# Side-chain swaps in a nanobody modelled against a thioredoxin-like protein

The target was thioredoxin 1-like from Antennarius striatus, possibly a single domain of it: MSSSGEVIVIHSEEEFKTKVLQSSSLVIVDFYAEWCGPCRQFSPVLRKAGKMFKDDVVIVKVDIDEVSTLADTYSVRSIPTVIVFQDGQIVERKEGAMPEQALTAFIQTRIGKK

The starting binder was a 120-residue nanobody (VHH): EVQLVESGGGLVQPGGSLRLSCTTSTSLSSLARVGWYRQAPGKQRELVASIRGNGITNYADSMKGRFTISRDNARNTVFLEMNNLTTEDTAVYYCNADKLSGGTKLVSYWGQGTQVTVSS

Predicted structure:
């Protein structure tokens, strides 16, 4: 039985609905593109956070080229952009890559409020 | 401002082939990615294929084996070769290009689309 600490990559709007909108977990969504340098630098930071907070959050990545309608829906105007969902509702939004310490603090603040 | 002009659409019989072109007003090397999307009536826009500045291609699963994306940097043109067309491929096909400005700002450009109609 695998831990749920791994990062989930979304490939469709249907996956986004089931994995993000219908989730009862605190879901951290990273909007990215494969050609985006800062996004590639942020990816290992997200993986570490997924392992560190595996019991508290679910980390999801959305490729804006593969699912372009989601970028439109959530008004993603820079990448990477992180949007935090709880019970299908947006509860926080942050533009730009974060170093490991910043992402850790960002997540801990959100968990502490819950 | 980048302009994208699609051409090559039209009416074709099932089993036929078409080649779409997207000509960009700037060098393809200045764009991170060029992609083809399509939208059939009553359906959401969906990715068909894309090609990155470094030549890496991506295809929607349903298009693999029938469609080929390629580019000609000298002519600032990206091509979509479509083979074995069926009525399910009837849609408006849009060219899209993306780049980052200032390292992080997402800038997207869209063409006006070209109609592909597959009908006997």
């Amino acid at each position: 039985m695998s831990s749920s600490g791994e990062v989930i990559v979304i490939h469709s709007e249907e996956e986004f609905k089931t994995k993000v909108l219908q989730s009862s977990s605190l879901v951290i969504v990273d909007f990215y593109a494969e050609w985006c340098g800062p996004c590639r630098q942020f990816s290992p930071v997200l993986r570490k956070a997924g392992k560190m907070f595996k019991d508290d959050v679910v980390i999801v990545k959305v490729d804006i080229d593969e699912v372009s309608t989601l970028a439109d829906t959530y008004s993603v105007r820079s990448i990477p952009t992180v949007i935090v969902f709880q019970d299908g509702q947006i509860v926080e939004r942050k533009e730009g890559a974060m170093p490991e310490q910043a992402l850790t603090a960002f997540i801990q603040t959100r968990i502490g409020k819950k | 401002e980048v302009q994208l002009v699609e051409s090559g659409g039209g009416l074709v019989q099932p089993g036929g082939s078409l080649r779409l072109s997207c000509t960009t007003s700037t060098s393809l090397s200045s764009l991170a990615r060029v992609g083809w999307y399509r939208q059939a009536p009553g359906k959401q826009r969906e990715l068909v294929a894309s090609i990155r500045g470094n030549g890496i291609t991506n295809y929607a699963d349903s298009m693999k084996g029938r469609f080929t994306i390629s580019r000609d940097n000298a002519r600032n043109t990206v091509f979509l070769e479509m083979n074995n067309l069926t009525t399910e491929d009837t849609a408006v096909y849009y060219c899209n290009a993306d780049k980052l400005s200032g390292g992080t700002k997402l800038v997207s450009y869209w063409g006006q689309g070209t109609q592909v109609t597959v009908s006997s």

Residues are numbered sequentially along each chain, without an antibody numbering scheme. The site centred on the target's Trp35, against which the nanobody laid Ala32 and Arg33 of CDR1, Arg52 of CDR2, and Asp98, Leu100 and Leu106 of CDR3. Further along CDR3, the backbones of Thr104 and Leu106 hydrogen-bonded to those of the target's Ile79 and Arg77, respectively. The framework also took part, with Tyr37, Gln44 and Arg45 reaching target residues that included Asp65, Ser68 and Asp72.

All structures and outcomes described here were computed, and none was confirmed by experiment. Each candidate was made from the running best and compared with it.

## The surface around the target's Trp35

A32V, in CDR1, came out far behind the starting design in the prediction. The binder's Ala32 had rested against the target's Trp35, and with valine the complex could not be modelled reliably. Valine adds two methyl groups close to the backbone, so a lack of room is one possible explanation.

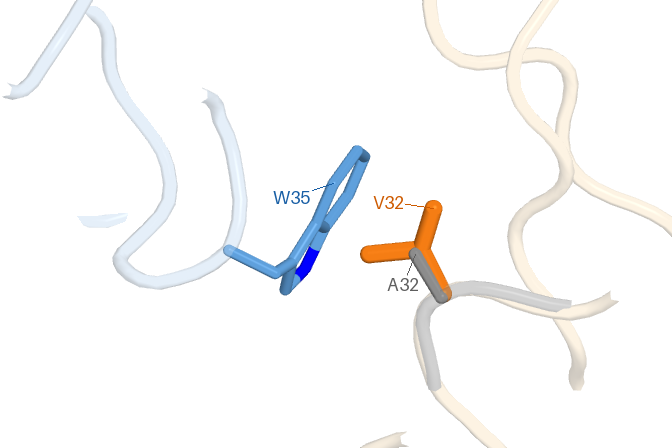
A32V laid onto the earlier pose beside Trp35, with the old side chain in gray, the new one in orange and target residues in blue. Throughout, dashed lines are the polar contacts of just the one model drawn; a bond that most other predictions lack is treated as absent in the text.

The CDR3 swap L106I also finished far behind. The binder's Leu106 had packed against the target's Trp35 and Ile64 while pairing with the backbone of Arg77, but the variant yielded no dependable binding arrangement. Isoleucine has the same size as leucine and branches one carbon earlier, which suggested that shape mattered here.

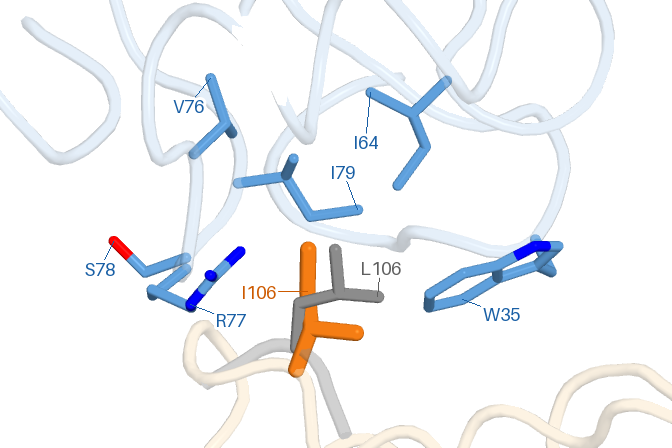
L106I with the target's Trp35, Ile64 and Val76 to Ile79.

L100I, elsewhere in CDR3, fell behind in the prediction. The binder's Leu100 had touched the target's Trp35, Cys36 and Ile79, whereas isoleucine retained only Trp35, and the nanobody sat differently. Moving the branch toward the backbone may have withdrawn the side chain from this hydrophobic patch.

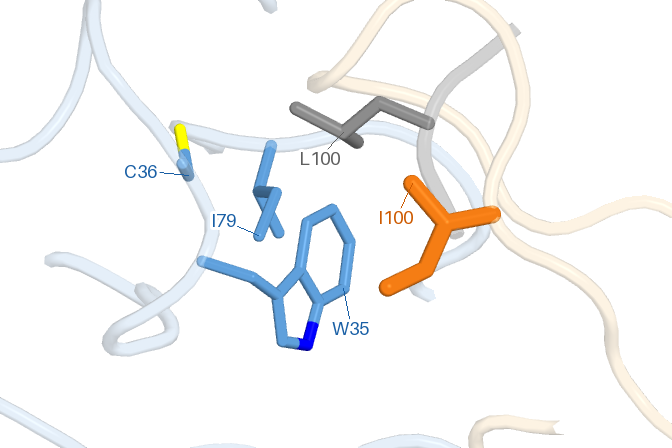
L100I with the target's Trp35, Cys36 and Ile79.

With R33Y in CDR1, the candidate came out far behind. The binder's Arg33 had lain against the target's Trp35 and Asp65 and formed a salt bridge with the latter. No trustworthy pose emerged for tyrosine. Its ring can pack against a tryptophan but offers no positive charge to an aspartate, which may account for the loss.

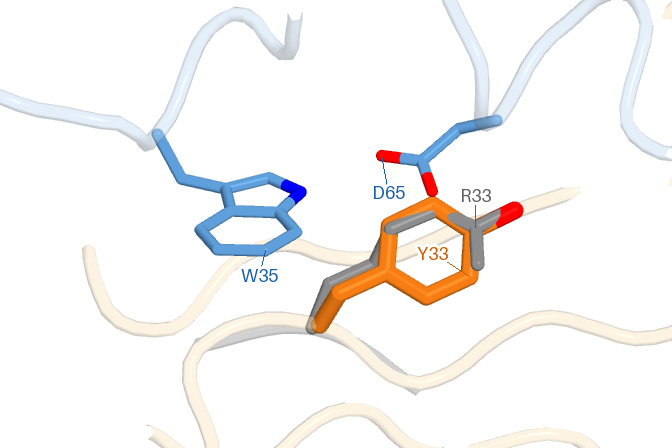
R33Y laid onto the earlier pose, with the target's Trp35 and Asp65.

The prediction placed L100T behind the starting design, which remained the running best. The variant's placement was too uncertain to show what became of leucine's contacts with the target's Trp35, Cys36 and Ile79. Threonine is shorter, more polar and, like isoleucine, branched at the β-carbon, so it probably covered that patch poorly.

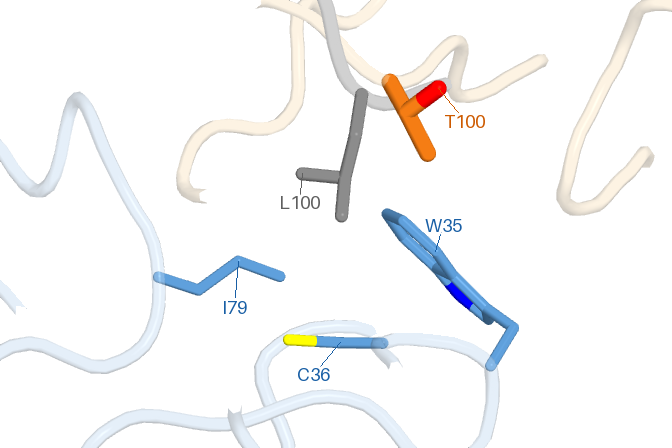
L100T laid onto the earlier pose, with the target's Trp35, Cys36 and Ile79.

## CDR3 from the target's Asp65 to Glu95

D98R came out ahead in the prediction and became the running best. The binder's Asp98 had packed on the target's Trp35 with its negative charge close to that of Asp65. Arginine kept the tryptophan contact, packed on Ile64, hydrogen-bonded to that residue's backbone and formed a salt bridge with Asp65. Turning a repulsion into an attraction probably outweighed the accompanying loss of the salt bridge between the binder's Arg45 and the target's Asp72.

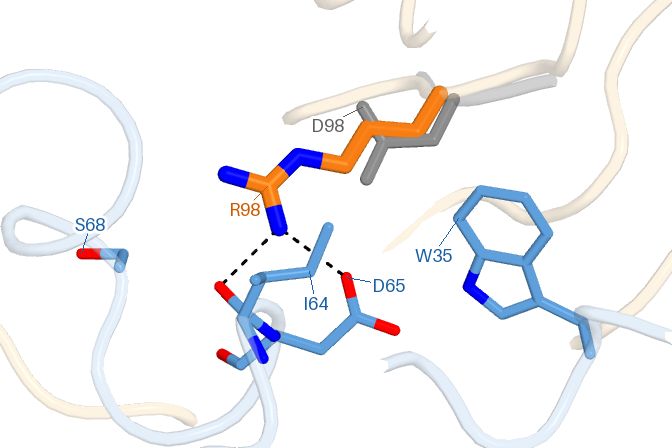
D98R with the target's Trp35, Ile64, Asp65 and Ser68.

T104I moved ahead of that design and was carried forward alongside D98R. The binder's Thr104 had contributed through its backbone hydrogen bond with the target's Ile79. Isoleucine preserved this bond and added packing against Pro38, Ser78 and Glu95. Both side chains are β-branched and suit an extended backbone, so the gain plausibly came from the extra nonpolar surface.

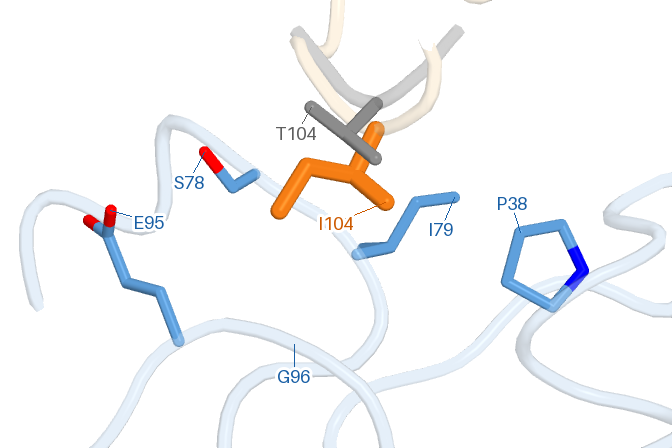
T104I with the target's Pro38, Ser78, Ile79, Glu95 and Gly96.

K105M landed far behind the running best. The binder's Lys105 had only grazed the target's Arg77 and Ser78, while methionine packed against Ser78, Glu95 and Gly96 in a shifted pose. Elsewhere, the binder's Ala32 left the target's Trp35 and its Arg33 stopped packing on Asp65, although its Leu100 gained the target's Pro38. These mixed changes gave no clear explanation, but removing a positive charge near the target's Glu95 may have contributed.

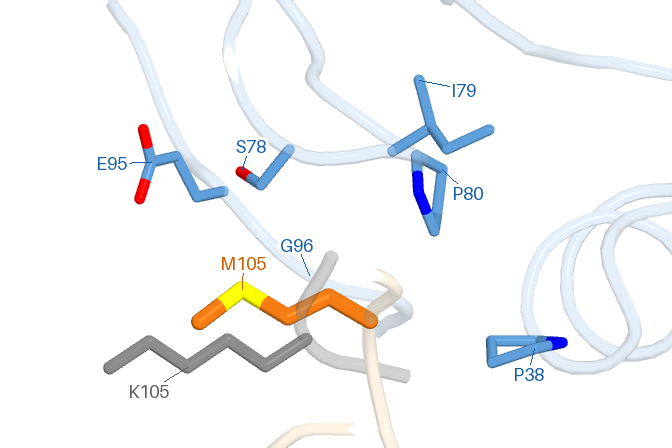
K105M, with the old binder laid onto the new pose, near the target's Ser78, Glu95 and Gly96.

## The patch formed by the target's Trp35 and Ile64

A32V, now combined with Arg98 and Ile104, again came out far behind. The binder's alanine had still been in contact with the target's Trp35, and valine again left the complex without a credible pose. The CDR3 swaps had evidently not made this position more tolerant of the larger residue.

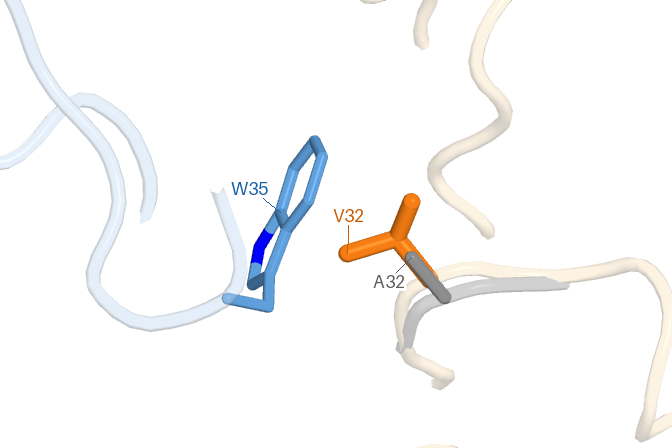
A32V laid onto the earlier pose, beside the target's Trp35.

On the same background, L106I trailed in the prediction, though by less than before. The binder's Leu106 had packed on the target's Trp35, Ile64, Arg77 and Ile79. Isoleucine kept the backbone pairing with Arg77 and most of this packing, but exchanged Trp35 for Ser78, and the binder's Arg98 lost its packing on the target's Ile64. A side chain that branches later seemed better able to reach the tryptophan.

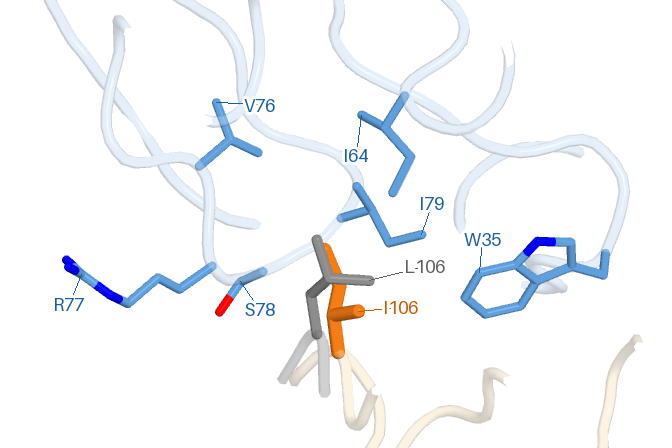
L106I with the target's Trp35, Ile64 and Val76 to Ile79.

R98Y put the candidate far behind. Tyrosine packed on the target's Trp35 and Ile64 as arginine had, but made neither the hydrogen bond to the Ile64 backbone nor the salt bridge with Asp65. The binder's Arg33, Leu100 and Ile104 also lost some packing. Taken with the result for aspartate, this suggested that position 98 needed arginine's charge and hydrogen-bond donors as well as its bulk.

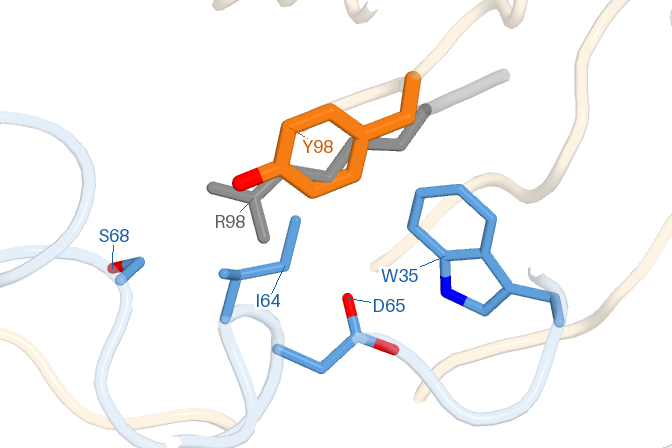
R98Y with the target's Trp35, Ile64, Asp65 and Ser68.

## CDR3 along the target's Arg77 to Ile79

I104L came out far behind in the prediction, and the running best kept its isoleucine. Leucine maintained the backbone bond with the target's Ile79 and the contact with Pro38, but lost Ser78 and Glu95. In contrast to positions 100 and 106 of the binder, this position appeared to favor a branch next to the backbone.

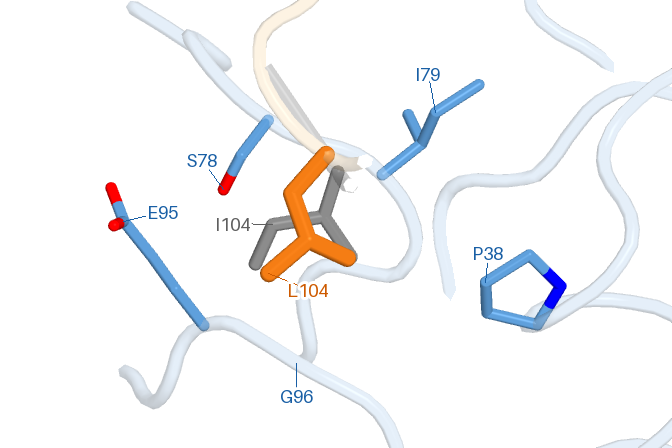
I104L with the target's Pro38, Ser78, Ile79, Glu95 and Gly96.

S108M came out ahead and joined D98R+T104I in the running best. The binder's Ser108 had made no consistent contact with the target. Methionine packed against the target's Ile64, Val76, Arg77 and Ser78 and took over the backbone pairing with Arg77 from the binder's Leu106, which now paired with Ile79. CDR3 had in effect slid by two residues.

In this shifted pose, the binder's Ala32 and Arg33 left the target's Trp35. The framework gained contacts, with Tyr37 hydrogen-bonding to the target's Asp65 side chain and Gln44 to its Glu66 backbone. A long, flexible, nonpolar residue probably suited the patch around Ile64, although its own contribution could not be separated from that of the rearrangement.

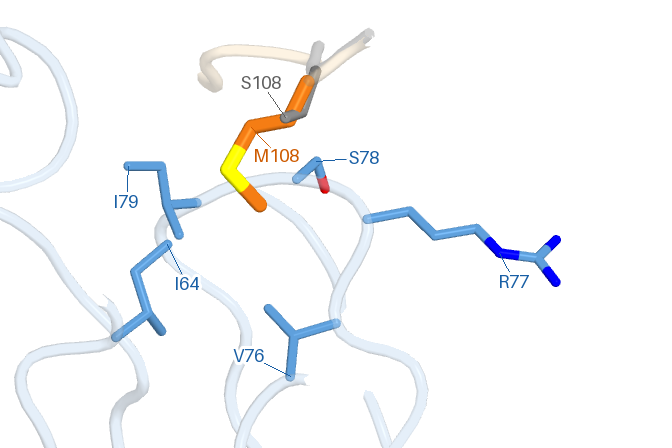
S108M, with the old binder laid onto the new pose, near the target's Ile64 and Val76 to Ile79.

## The loops around the target's Pro38 and Gly96

The prediction put L106E ahead, and this swap too was retained. In its new location, the binder's Leu106 had packed on the target's Cys36, Pro38 and Ile79. Glutamate kept Cys36, Pro38 and the backbone bond with Ile79, while the binder's Arg98 gained packing on the target's Ile79 and a hydrogen bond to its Glu34 backbone. Glutamate formed no salt bridge with the target, so the benefit may have been indirect, with its unbranched stem making room for the arginine.

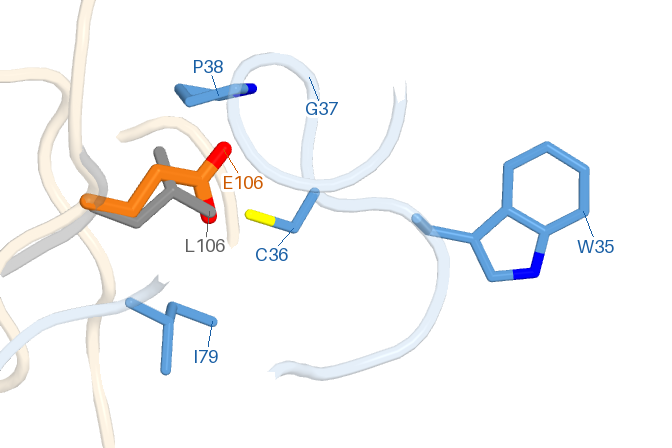
L106E with the target's Trp35 to Pro38 and Ile79.

I104V came out about level with the running best, which kept Ile104. By this stage that binder residue packed on the target's Gly96 and paired with the backbone of Ala97, and valine did the same. The smaller side chain retains the β-branch, and isoleucine's extra carbon apparently added little in this pose.

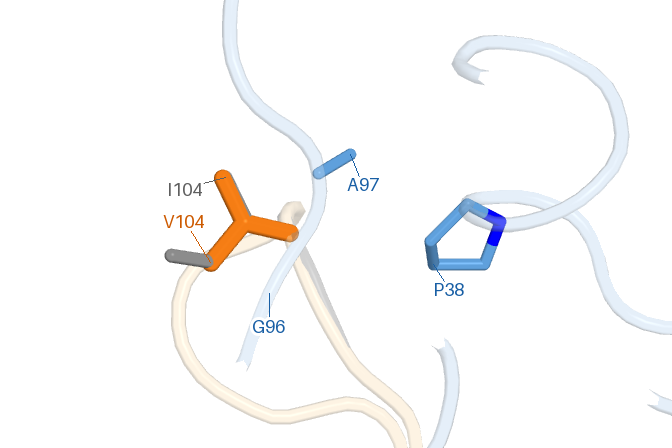
I104V with the target's Pro38, Gly96 and Ala97.

E106W dropped far behind in the prediction. The binder's glutamate had fitted against the target's Cys36 and Pro38 while pairing with the Ile79 backbone, but with tryptophan no convincing complex was obtained. The rigid double ring may have been too large to fit where the two backbones met.

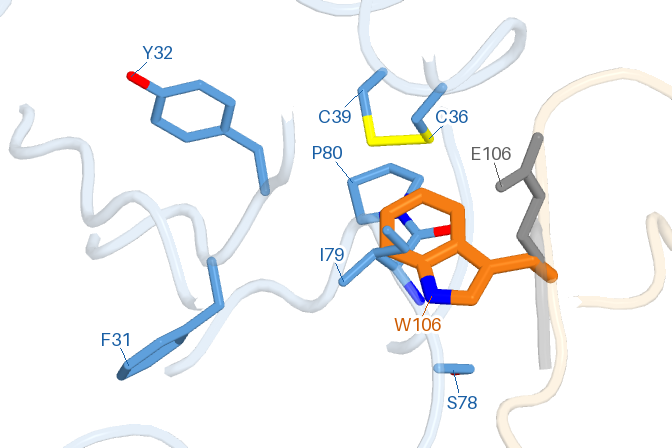
E106W laid onto the earlier pose, with target residues including Cys36, Cys39, Ile79 and Pro80.

L100F likewise came out far behind. The binder's Leu100 now rested on the target's Pro38, and the phenylalanine variant could not be positioned with any certainty. Since isoleucine and threonine had also trailed in the earlier pose, leucine's particular size and shape seemed to matter more than hydrophobicity alone.

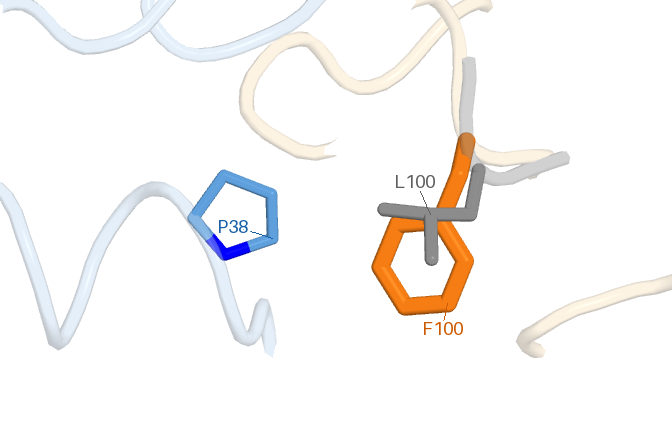
L100F laid onto the earlier pose, beside the target's Pro38.

## The interface as a whole

The best design overall carried D98R+T104I+L106E+S108M. It came out far ahead of the starting nanobody in the prediction, and its interface was modelled with confidence.

Its sequence was: EVQLVESGGGLVQPGGSLRLSCTTSTSLSSLARVGWYRQAPGKQRELVASIRGNGITNYADSMKGRFTISRDNARNTVFLEMNNLTTEDTAVYYCNARKLSGGIKEVMYWGQGTQVTVSS

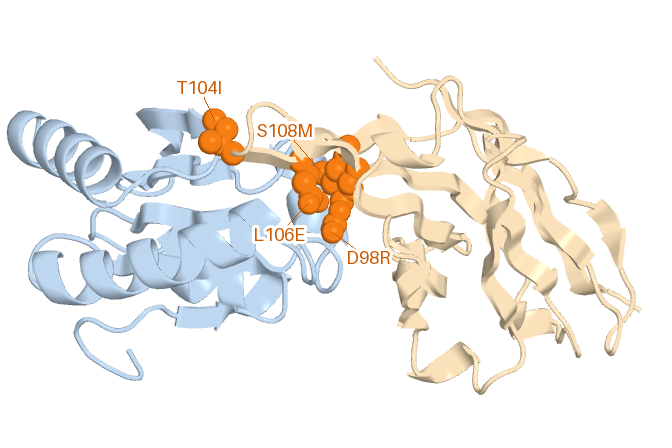
The whole final complex, with the target in pale blue, the binder in pale orange and side chains that differ from the start as orange spheres.

The predictions favored a binder whose CDR3 ran along the target's loops, with the backbones of positions 104, 106 and 108 paired to the target's Ala97, Ile79 and Arg77, respectively. The preferred side chains were β-branched and nonpolar at 104, glutamate at 106 against the target's Cys36 and Pro38, and methionine at 108 against its Ile64 and Val76. Leucine was favored at 100, where it covered the target's Pro38.

Positive residues on the binder complemented this core. Arg98 hydrogen-bonded to the backbone of the target's Glu34 and Trp35, while Arg33, Arg45 and Lys105 formed salt bridges with the target's Asp65, Asp72 and Glu95, respectively. The binder's Tyr37, Gln44 and Arg45 held the target's stretch from Asp65 to Thr69, and its Arg52 packed on the target's Trp35, although none of these four residues was varied.

The predictions disfavored aromatic replacements at binder positions 33, 98, 100 and 106, an acid at 98 and methionine in place of Lys105. In the earlier pose, they also disfavored β-branched residues at 32, 100 and 106 and leucine at 104. Because CDR3 shifted along the target, each preference is best applied to the pose in which it was found.